# Side chains at the interface of a FliW minibinder

A leucine sits just ahead of three consecutive acidic residues in a loop of the target, the flagellar assembly factor FliW from Actinomycetes. It puts a greasy surface right beside a cluster of negative charge, and the 86-residue helical minibinder examined here lies against both.

Target sequence: MTSTTDTPVSAPTIEFVSPIMGFAEHSAFHLVPLDEEGTLYSLRAADGTGVRLVVVAPLKFFPGYAPEIDDETVMKLDLRDATEAAVLNVVNVGDDPATATVNLLAPIVINHRTLQASQVVLVGTDLPLRAPLLAA

Starting binder sequence: SKYLTKKEKAELNVYKFYLLLIQVYGDEPFEDGENKKKIFKKAKEFFGKKPDIDFKAVKKVVKEIKKEHPGELDVEKFFKDLEKRL

In silico complex, binder last:
């Protein structure tokens, strides 16, 4: 009953000031929480095309992950200080969830005050493009 | 360093399970707040009771359930069936 007429429930709309790699035609995404602890999300294109990405908040799985946000990104996103920045990373699930990987080289940085975002390549680092997410 | 507690194993399996559900059913089941809460609660209960479960078996059973019951995820029936088979 509650799910049939009011779905999708309003999820925040994230506006990408520069596009996610591979998705140049999509600038607005709904950020849909998948779990109840703020770890796993879907970014779903807001244009009705069905385009979607899985993203993860990295600290649960990569507690030492501390990407430095360059001045260009600070200016583009109007970040006043580090507390306004949220970081999410694209998950590549592939055929087997046990082998899912995370793009640690190119985090998505979100200003949670303005809901503007950019995917940023961390040039000059050795961070992996395909870090194992759920290896155990 | 590769040794995990039962709690940590169960938590990883919940996230593996979420990725599996997204592959099989998409993210639409998670858009409904009641469904999302039910999925989270039931997944934590299921894997909490079975921290050492073989995830290959979980994957196989989920795909079998989808094949036998195509269409939208019915959370209550899905988990009842999952528990019967695993």
């Amino acid at each position: 009953m509650t799910s049939t007429t009011d779905t999708p429930v309003s999820a925040p709309t994230i506006e990408f000031v520069s596009p996610i790699m591979g998705f140049a035609e999509h600038s607005a995404f709904h950020l849909v929480p998948l779990d109840e602890e703020g770890t796993l999300y879907s970014l779903r294109a807001a244009d009705g095309t069905g385009v979607r990405l899985v993203v993860v908040a990295p600290l649960k799985f990569f507690p030492g992950y501390a990407p430095e946000i360059d001045d260009e990104t600070v200016m583009k996103l109007d970040l006043r200080d580090a507390t306004e920045a949220a970081v999410l990373n694209v998950v590549n699930v592939g055929d087997d969830p046990a082998t899912a990987t995370v793009n640690l080289l190119a985090p998505i940085v979100i200003n949670h005050r303005t809901l503007q975002a950019s995917q940023v390549v961390l040039v000059g680092t050795d961070l992996p493009l395909r870090a194992p997410l759920l290896a155990a | 360093s590769k040794y995990l507690t039962k709690k940590e194993k169960a938590e990883l399996n919940v996230y593996k399970f979420y990725l599996l559900l997204i592959q099989v059913y998409g993210d639409e089941p998670f858009e409904d707040g009641e469904n999302k809460k039910k999925i989270f609660k039931k997944a934590k209960e299921f894997f909490g009771k079975k921290p050492d479960i073989d995830f290959k078996a979980v994957k196989k059973v989920v795909k079998e359930i989808k094949k036998e019951h195509p269409g939208e995820l019915d959370v209550e029936k899905f988990f009842k069936d999952l528990e019967k088979r695993l």

That leucine is the target's Leu34, followed by Asp35, Glu36 and Glu37. The binder's first helix runs past it and across the target's Leu40, Phe61, Val93, Pro97 and Leu134. The second helix meets strands carrying the target's Ser42, Arg44 and Arg52, while the third faces the acidic loop.

All structures here are predictions, and all outcomes are calculated from their interfaces rather than measured. Each trial makes one replacement in the running best, initially the starting binder, and is compared with it.

Trial 1. Y15E scores far below the starting binder. Tyr15, on the binder's first helix, hydrogen bonds to the target's Asp35 and Thr39 and rests against Leu40, Lys60, Phe61 and Leu134. With glutamate there, the binder cannot be placed reliably. Losing the ring while bringing negative charge toward an acidic loop is a plausible cause.

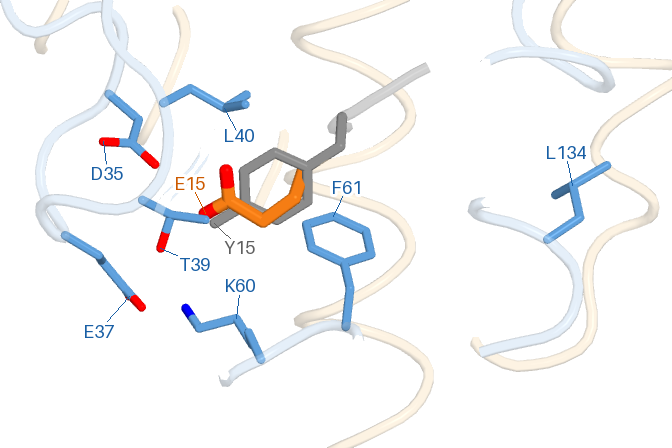
Y15E among the target's Asp35, Thr39, Leu40 and Phe61, with the old side chain gray, the new one orange and target residues blue. Only one of the repeated predictions is pictured each time, with dashes for its possible hydrogen bonds; the text goes by what most predictions agree on, which may be fewer bonds.

Trial 2. With K16Y, the design is expected to be a much weaker binder. The binder's Lys16, also on the first helix, lies against the target's Ala98 and Leu134 without forming a salt bridge. The tyrosine variant has no dependable docked structure, so it is only an inference that a rigid ring fits poorly where a flexible chain sat.

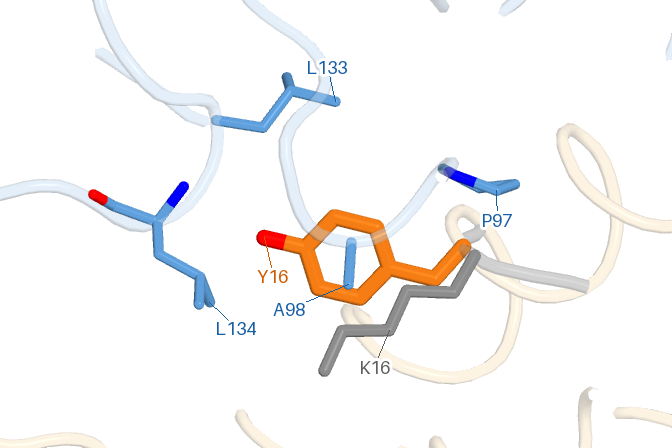
K16Y beside the target's Pro97, Ala98 and Leu134.

Trial 3. L19W is computed to be strongly unfavorable. Leu19 of the binder's first helix nestles among the target's Leu40, Val93 and Pro97. Tryptophan is also hydrophobic but much larger, and it may overfill that space. The variant's placement is too uncertain to assign it contacts.

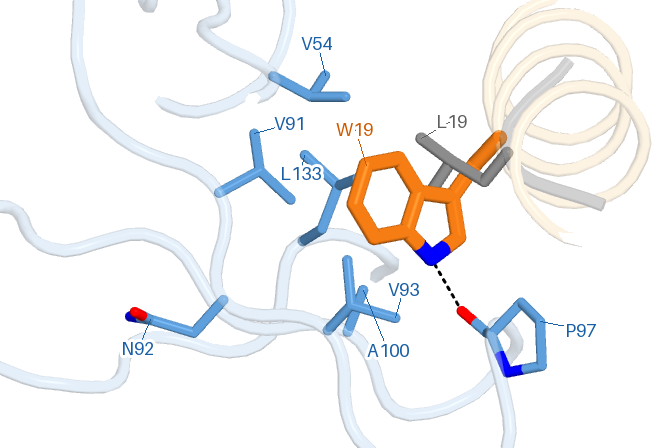
L19W with the target's Val54, Val91, Val93 and Pro97.

Trial 4. K16M makes the design far less likely to bind, by the model. Methionine keeps lysine's contacts with the target's Ala98 and Leu134 and adds Pro97, while the binder's Lys59 gains a hydrogen bond to the backbone of target Asp95. These contacts do not explain the drop. Lysine's charge may matter near the target's acidic Asp95 and Asp96, even without a direct pairing.

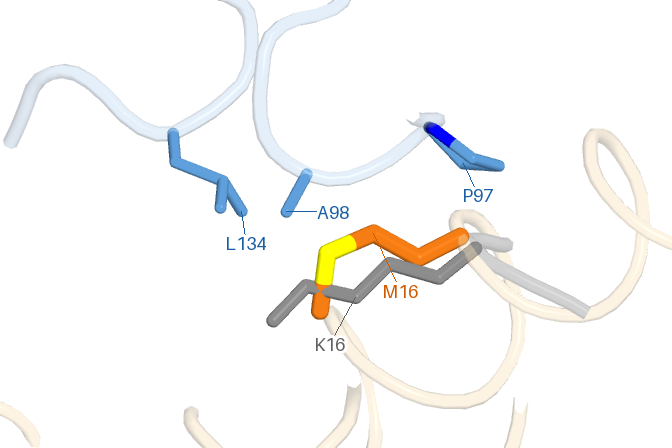
K16M next to the target's Pro97, Ala98 and Leu134.

Trial 5. K59M scores above the starting binder. On the binder's fourth helix, Lys59 only grazes the target's Asp95 and Asp96, whereas methionine settles against Asp96 and Pro97. A nonpolar chain against the proline ring probably outweighs the losses elsewhere: binder Tyr15 gives up its hydrogen bond to target Thr39, and binder Phe40 leaves target Glu37. K59M is carried forward in the running best.

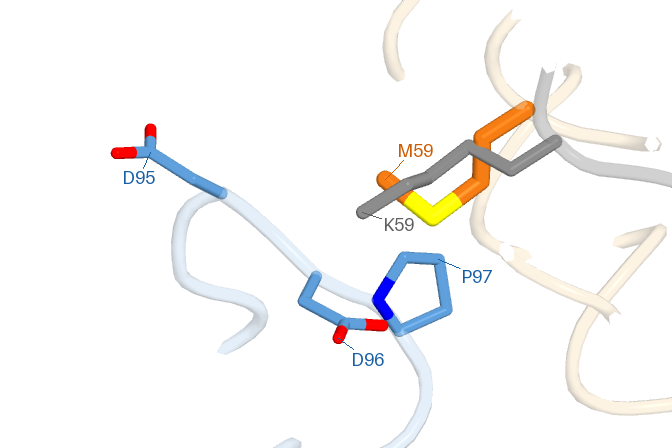
K59M at the target's Asp95, Asp96 and Pro97.

Trial 6. The D27E variant is expected to be a weaker binder. Asp27, on the binder's second helix, hydrogen bonds to the target's Ser42 and forms salt bridges with Arg44 and Arg52. Glutamate keeps these and reaches target Leu34. Contacts come and go along the first helix, where binder Tyr15 loses target Leu134 and binder Leu19 loses target Leu40. The extra length may nudge the binder out of position.

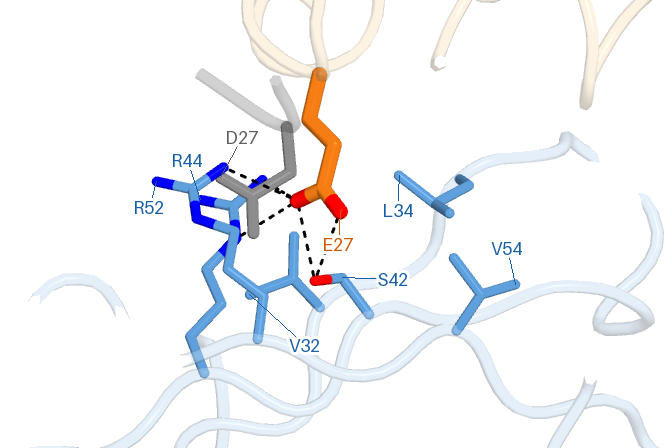
D27E with the target's Leu34, Ser42, Arg44 and Arg52.

Trial 7. Y15R leaves the design much less likely to bind, by the model. Tyrosine's hydrogen bond to target Asp35 and its broad packing give way to a complex with no trustworthy arrangement. Since either charge fares badly here, the site probably favors an aromatic ring against the target's Leu40 and Phe61.

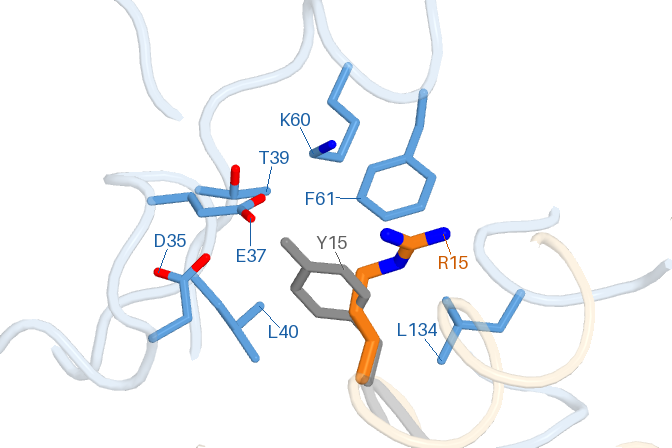
Y15R laid onto the earlier design's pose, among the target's Asp35, Leu40, Lys60 and Phe61.

Trial 8. K36A scores far below the running best. Lys36, on the binder's third helix, lies along the target's Leu34 and forms a salt bridge with Glu36. Alanine hardly reaches Leu34 and has no charge to offer, and first-helix contacts also rearrange. The likely cost is the loss of a side chain that serves both the greasy and acidic parts of the loop.

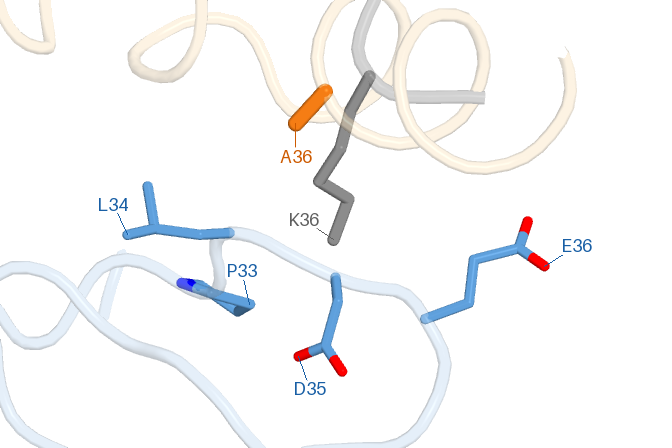
K36A facing the target's Pro33, Leu34, Asp35 and Glu36.

Trial 9. K16L is computed to be unfavorable. Leucine retains lysine's contact with target Leu134 but loses Ala98, and among several nearby shifts, binder Leu20 takes over target Pro97 from binder Leu19. Tyrosine, methionine and leucine all remove the positive charge, which suggests that it contributes, although shape could matter too.

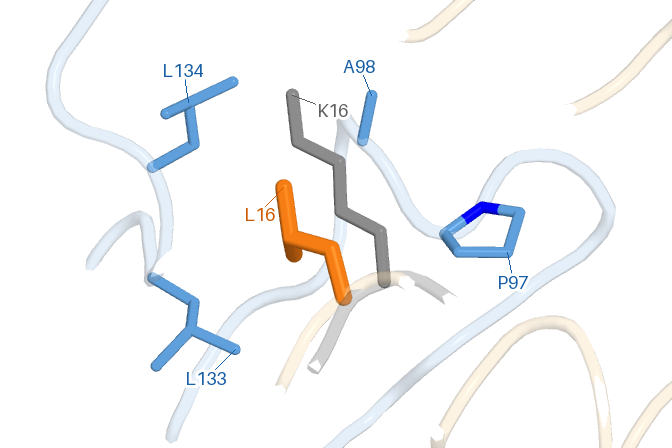
K16L near the target's Pro97, Ala98 and Leu134.

Trial 10. With K36R, the design is expected to be a much stronger binder. Arginine preserves the contact with target Leu34 and the salt bridge to Glu36, and extends to Pro33. The binder's Lys37 also comes to rest on target Glu36. Arginine's longer reach and flat charged group seem to cover this loop more fully. K36R joins K59M in the running best.

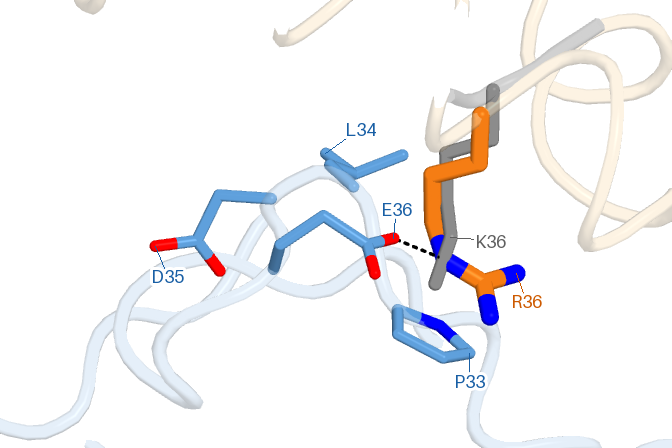
K36R alongside the target's Pro33, Leu34 and Glu36.

Trial 11. R36V scores below the running best. Valine touches the target's Asp35 but gives up arginine's packing against Pro33 and Leu34 and its salt bridge with Glu36, which probably accounts for the decline. The penalty is milder than alanine's was against lysine, so charge alone is unlikely to govern this position.

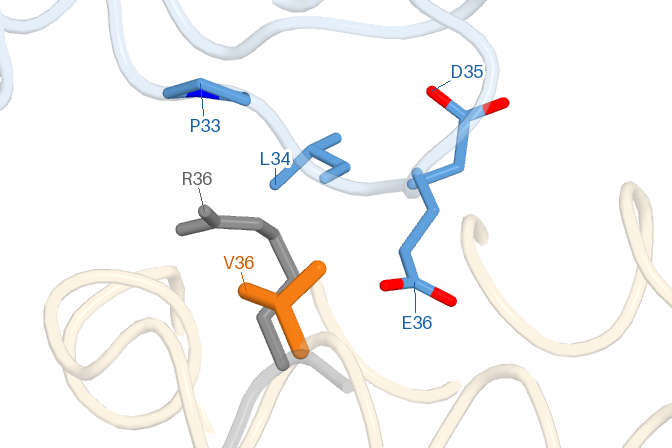
R36V with the target's Pro33, Leu34, Asp35 and Glu36.

Trial 12. E31L scores about level with the running best and is not kept. Glu31, on the binder's second helix, lies against the target's Val32 and Arg44 and pairs with the arginine's charge. Leucine maintains the packing without the salt bridge. That bridge may be worth little, as is common when water competes for surface charges.

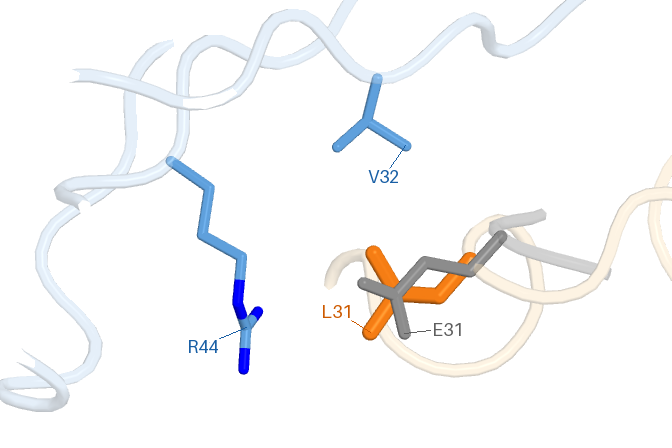
E31L beside the target's Val32 and Arg44.

Trial 13. R36Y is computed to be highly unfavorable. Tyrosine spreads along the target's Pro33, Leu34, Asp35 and Glu36, but it cannot reproduce arginine's salt bridge. Among other shifts, binder Tyr15 loses target Leu134. Wide coverage by a rigid, neutral ring is apparently a poor substitute for a flexible, positive chain on this loop.

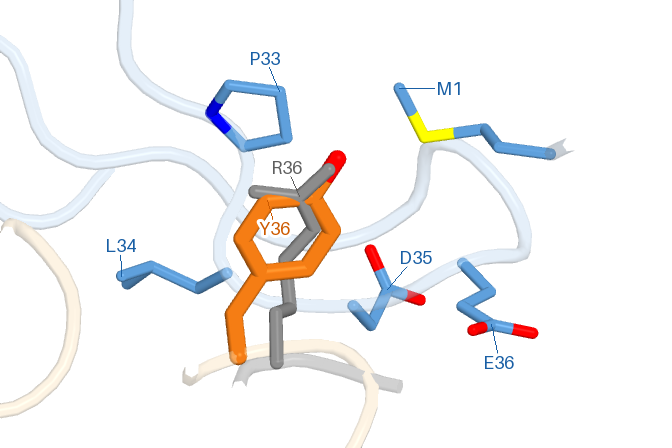
R36Y against the target's Pro33, Leu34, Asp35 and Glu36.

Trial 14. F40Y leaves the design about as likely to bind, by the model. Phe40, on the binder's third helix, leans on target Glu36, and tyrosine does the same. The added hydroxyl finds no hydrogen bond partner on the target, which fits the neutral result. The running best keeps phenylalanine.

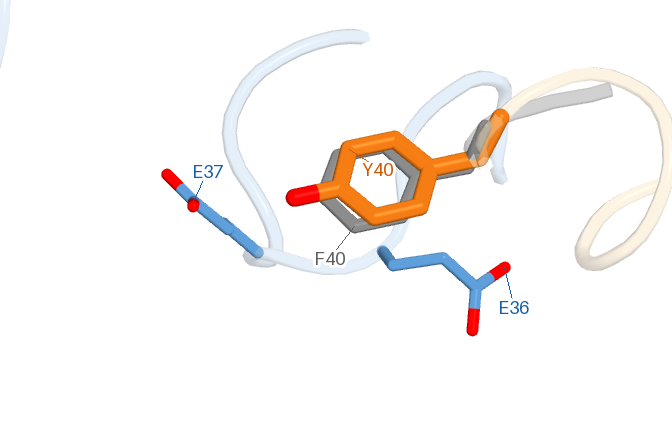
F40Y near the target's Glu36 and Glu37.

Trial 15. The Y18W variant is expected to be a far weaker binder. Tyr18, on the binder's first helix, sits against the target's Asp35 and Leu40. Tryptophan keeps Asp35 but trades Leu40 for Leu34, hydrogen bonding to its backbone. In the accompanying rearrangement, binder Glu11 loses its salt bridge to target Lys60, and binder Tyr15 stops packing against target Asp35. The bigger ring may disturb its neighbors more than a new hydrogen bond can repay.

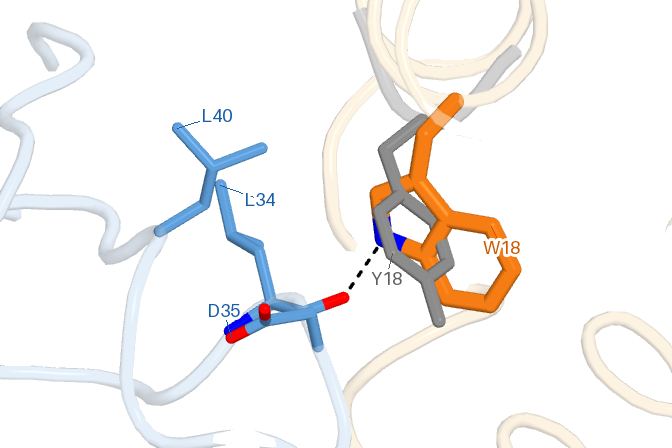
Y18W among the target's Leu34, Asp35 and Leu40.

Trial 16. F30L makes the design less likely to bind, by the model. At this second-helix position, both phenylalanine and leucine touch target Leu34. Binder Arg36 gains a hydrogen bond to the backbone of target Pro33, while binder Asp27 loses its packing against target Ser42. The contacts give no clear explanation, though the ring may cover Leu34 better.

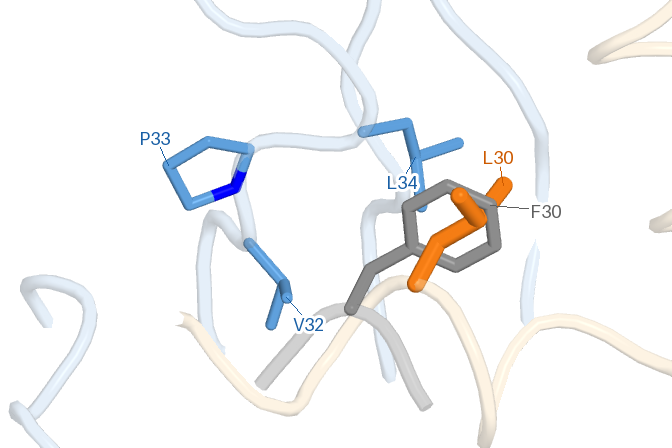
F30L next to the target's Val32, Pro33 and Leu34.

Trial 17. E31R is computed to be roughly neutral, and the binder's Glu31 stays. Arginine still touches target Val32, but the salt bridge to target Arg44 becomes a close approach of like charges. With negative, neutral and positive side chains faring alike, charge seems to count for little here.

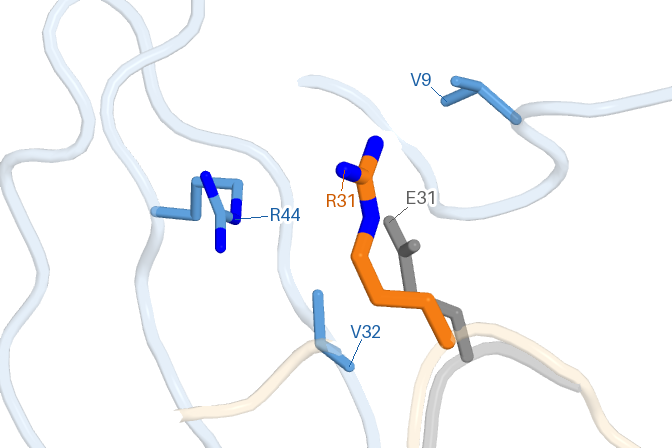
E31R with the target's Val9, Val32 and Arg44.

Trial 18. Y18L scores above the running best. Leucine holds the same target residues as tyrosine, Asp35 and Leu40. Meanwhile binder Phe40 gains contact with target Asp35, and binder Lys44 forms a salt bridge with target Glu37. A compact side chain may let the third helix settle onto the acidic loop, which would also fit tryptophan's poor showing. Y18L is carried forward.

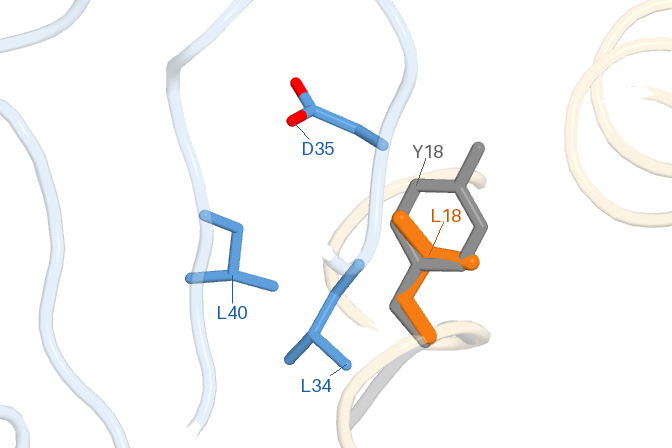
Y18L beside the target's Leu34, Asp35 and Leu40.

Trial 19. With F40R, the design is expected to be a weaker binder. The binder's Phe40 now lies across the target's Asp35, Glu36 and Glu37. Arginine exchanges that packing for a salt bridge to Glu37, and binder Tyr15 loses its hold on target Asp35. Even on an acidic loop, a well-seated ring can apparently be worth more than a complementary charge.

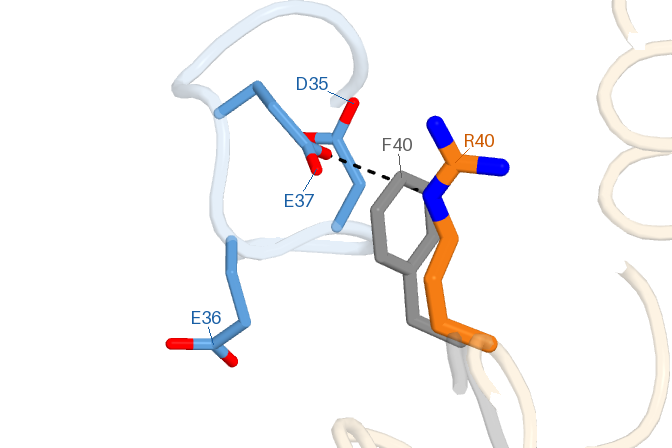
F40R facing the target's Asp35, Glu36 and Glu37.

The best design overall is Y18L+K36R+K59M. It is expected to be a much stronger binder than the starting sequence, and its interface is predicted with confidence.

Final binder sequence: SKYLTKKEKAELNVYKFLLLLIQVYGDEPFEDGENRKKIFKKAKEFFGKKPDIDFKAVMKVVKEIKKEHPGELDVEKFFKDLEKRL

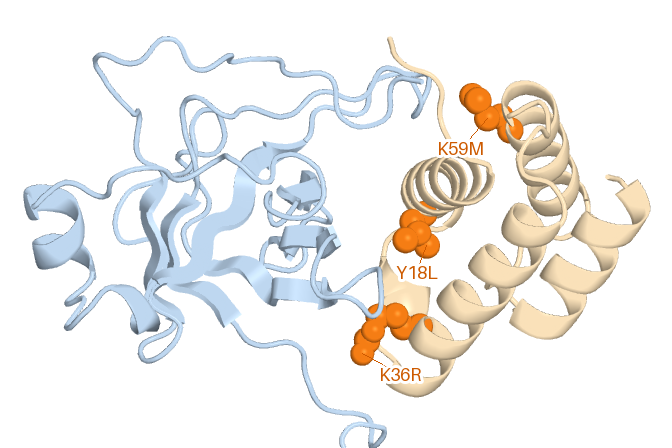
The whole final complex, with the target pale blue, the binder pale orange and the side chains of Y18L+K36R+K59M as orange spheres.

Against FliW, the predictions favor a first helix with closely fitted side chains. The binder's Tyr15 supplies a ring for the target's Leu40 and Phe61 and a hydrogen bond to Asp35. Binder Lys16 is preferred over every uncharged replacement tried. Leucine suits binder positions 18 and 19, both of which meet target Leu40.

At the target's acidic loop, the predictions favor arginine at binder position 36, spanning target Pro33, Leu34 and Glu36, with phenylalanine at binder position 30 and phenylalanine or tyrosine at 40. Elsewhere on the binder, they prefer the short Asp27 for the target's Ser42 and Arg44, and the nonpolar Met59 against target Pro97. Binder position 31 tolerates either charge or none.

By the same predictions, the things to avoid in the binder are a charge in place of the ring at 15 or 40, tryptophan at 18 or 19, a longer acid at 27, and a small or aromatic residue at 36.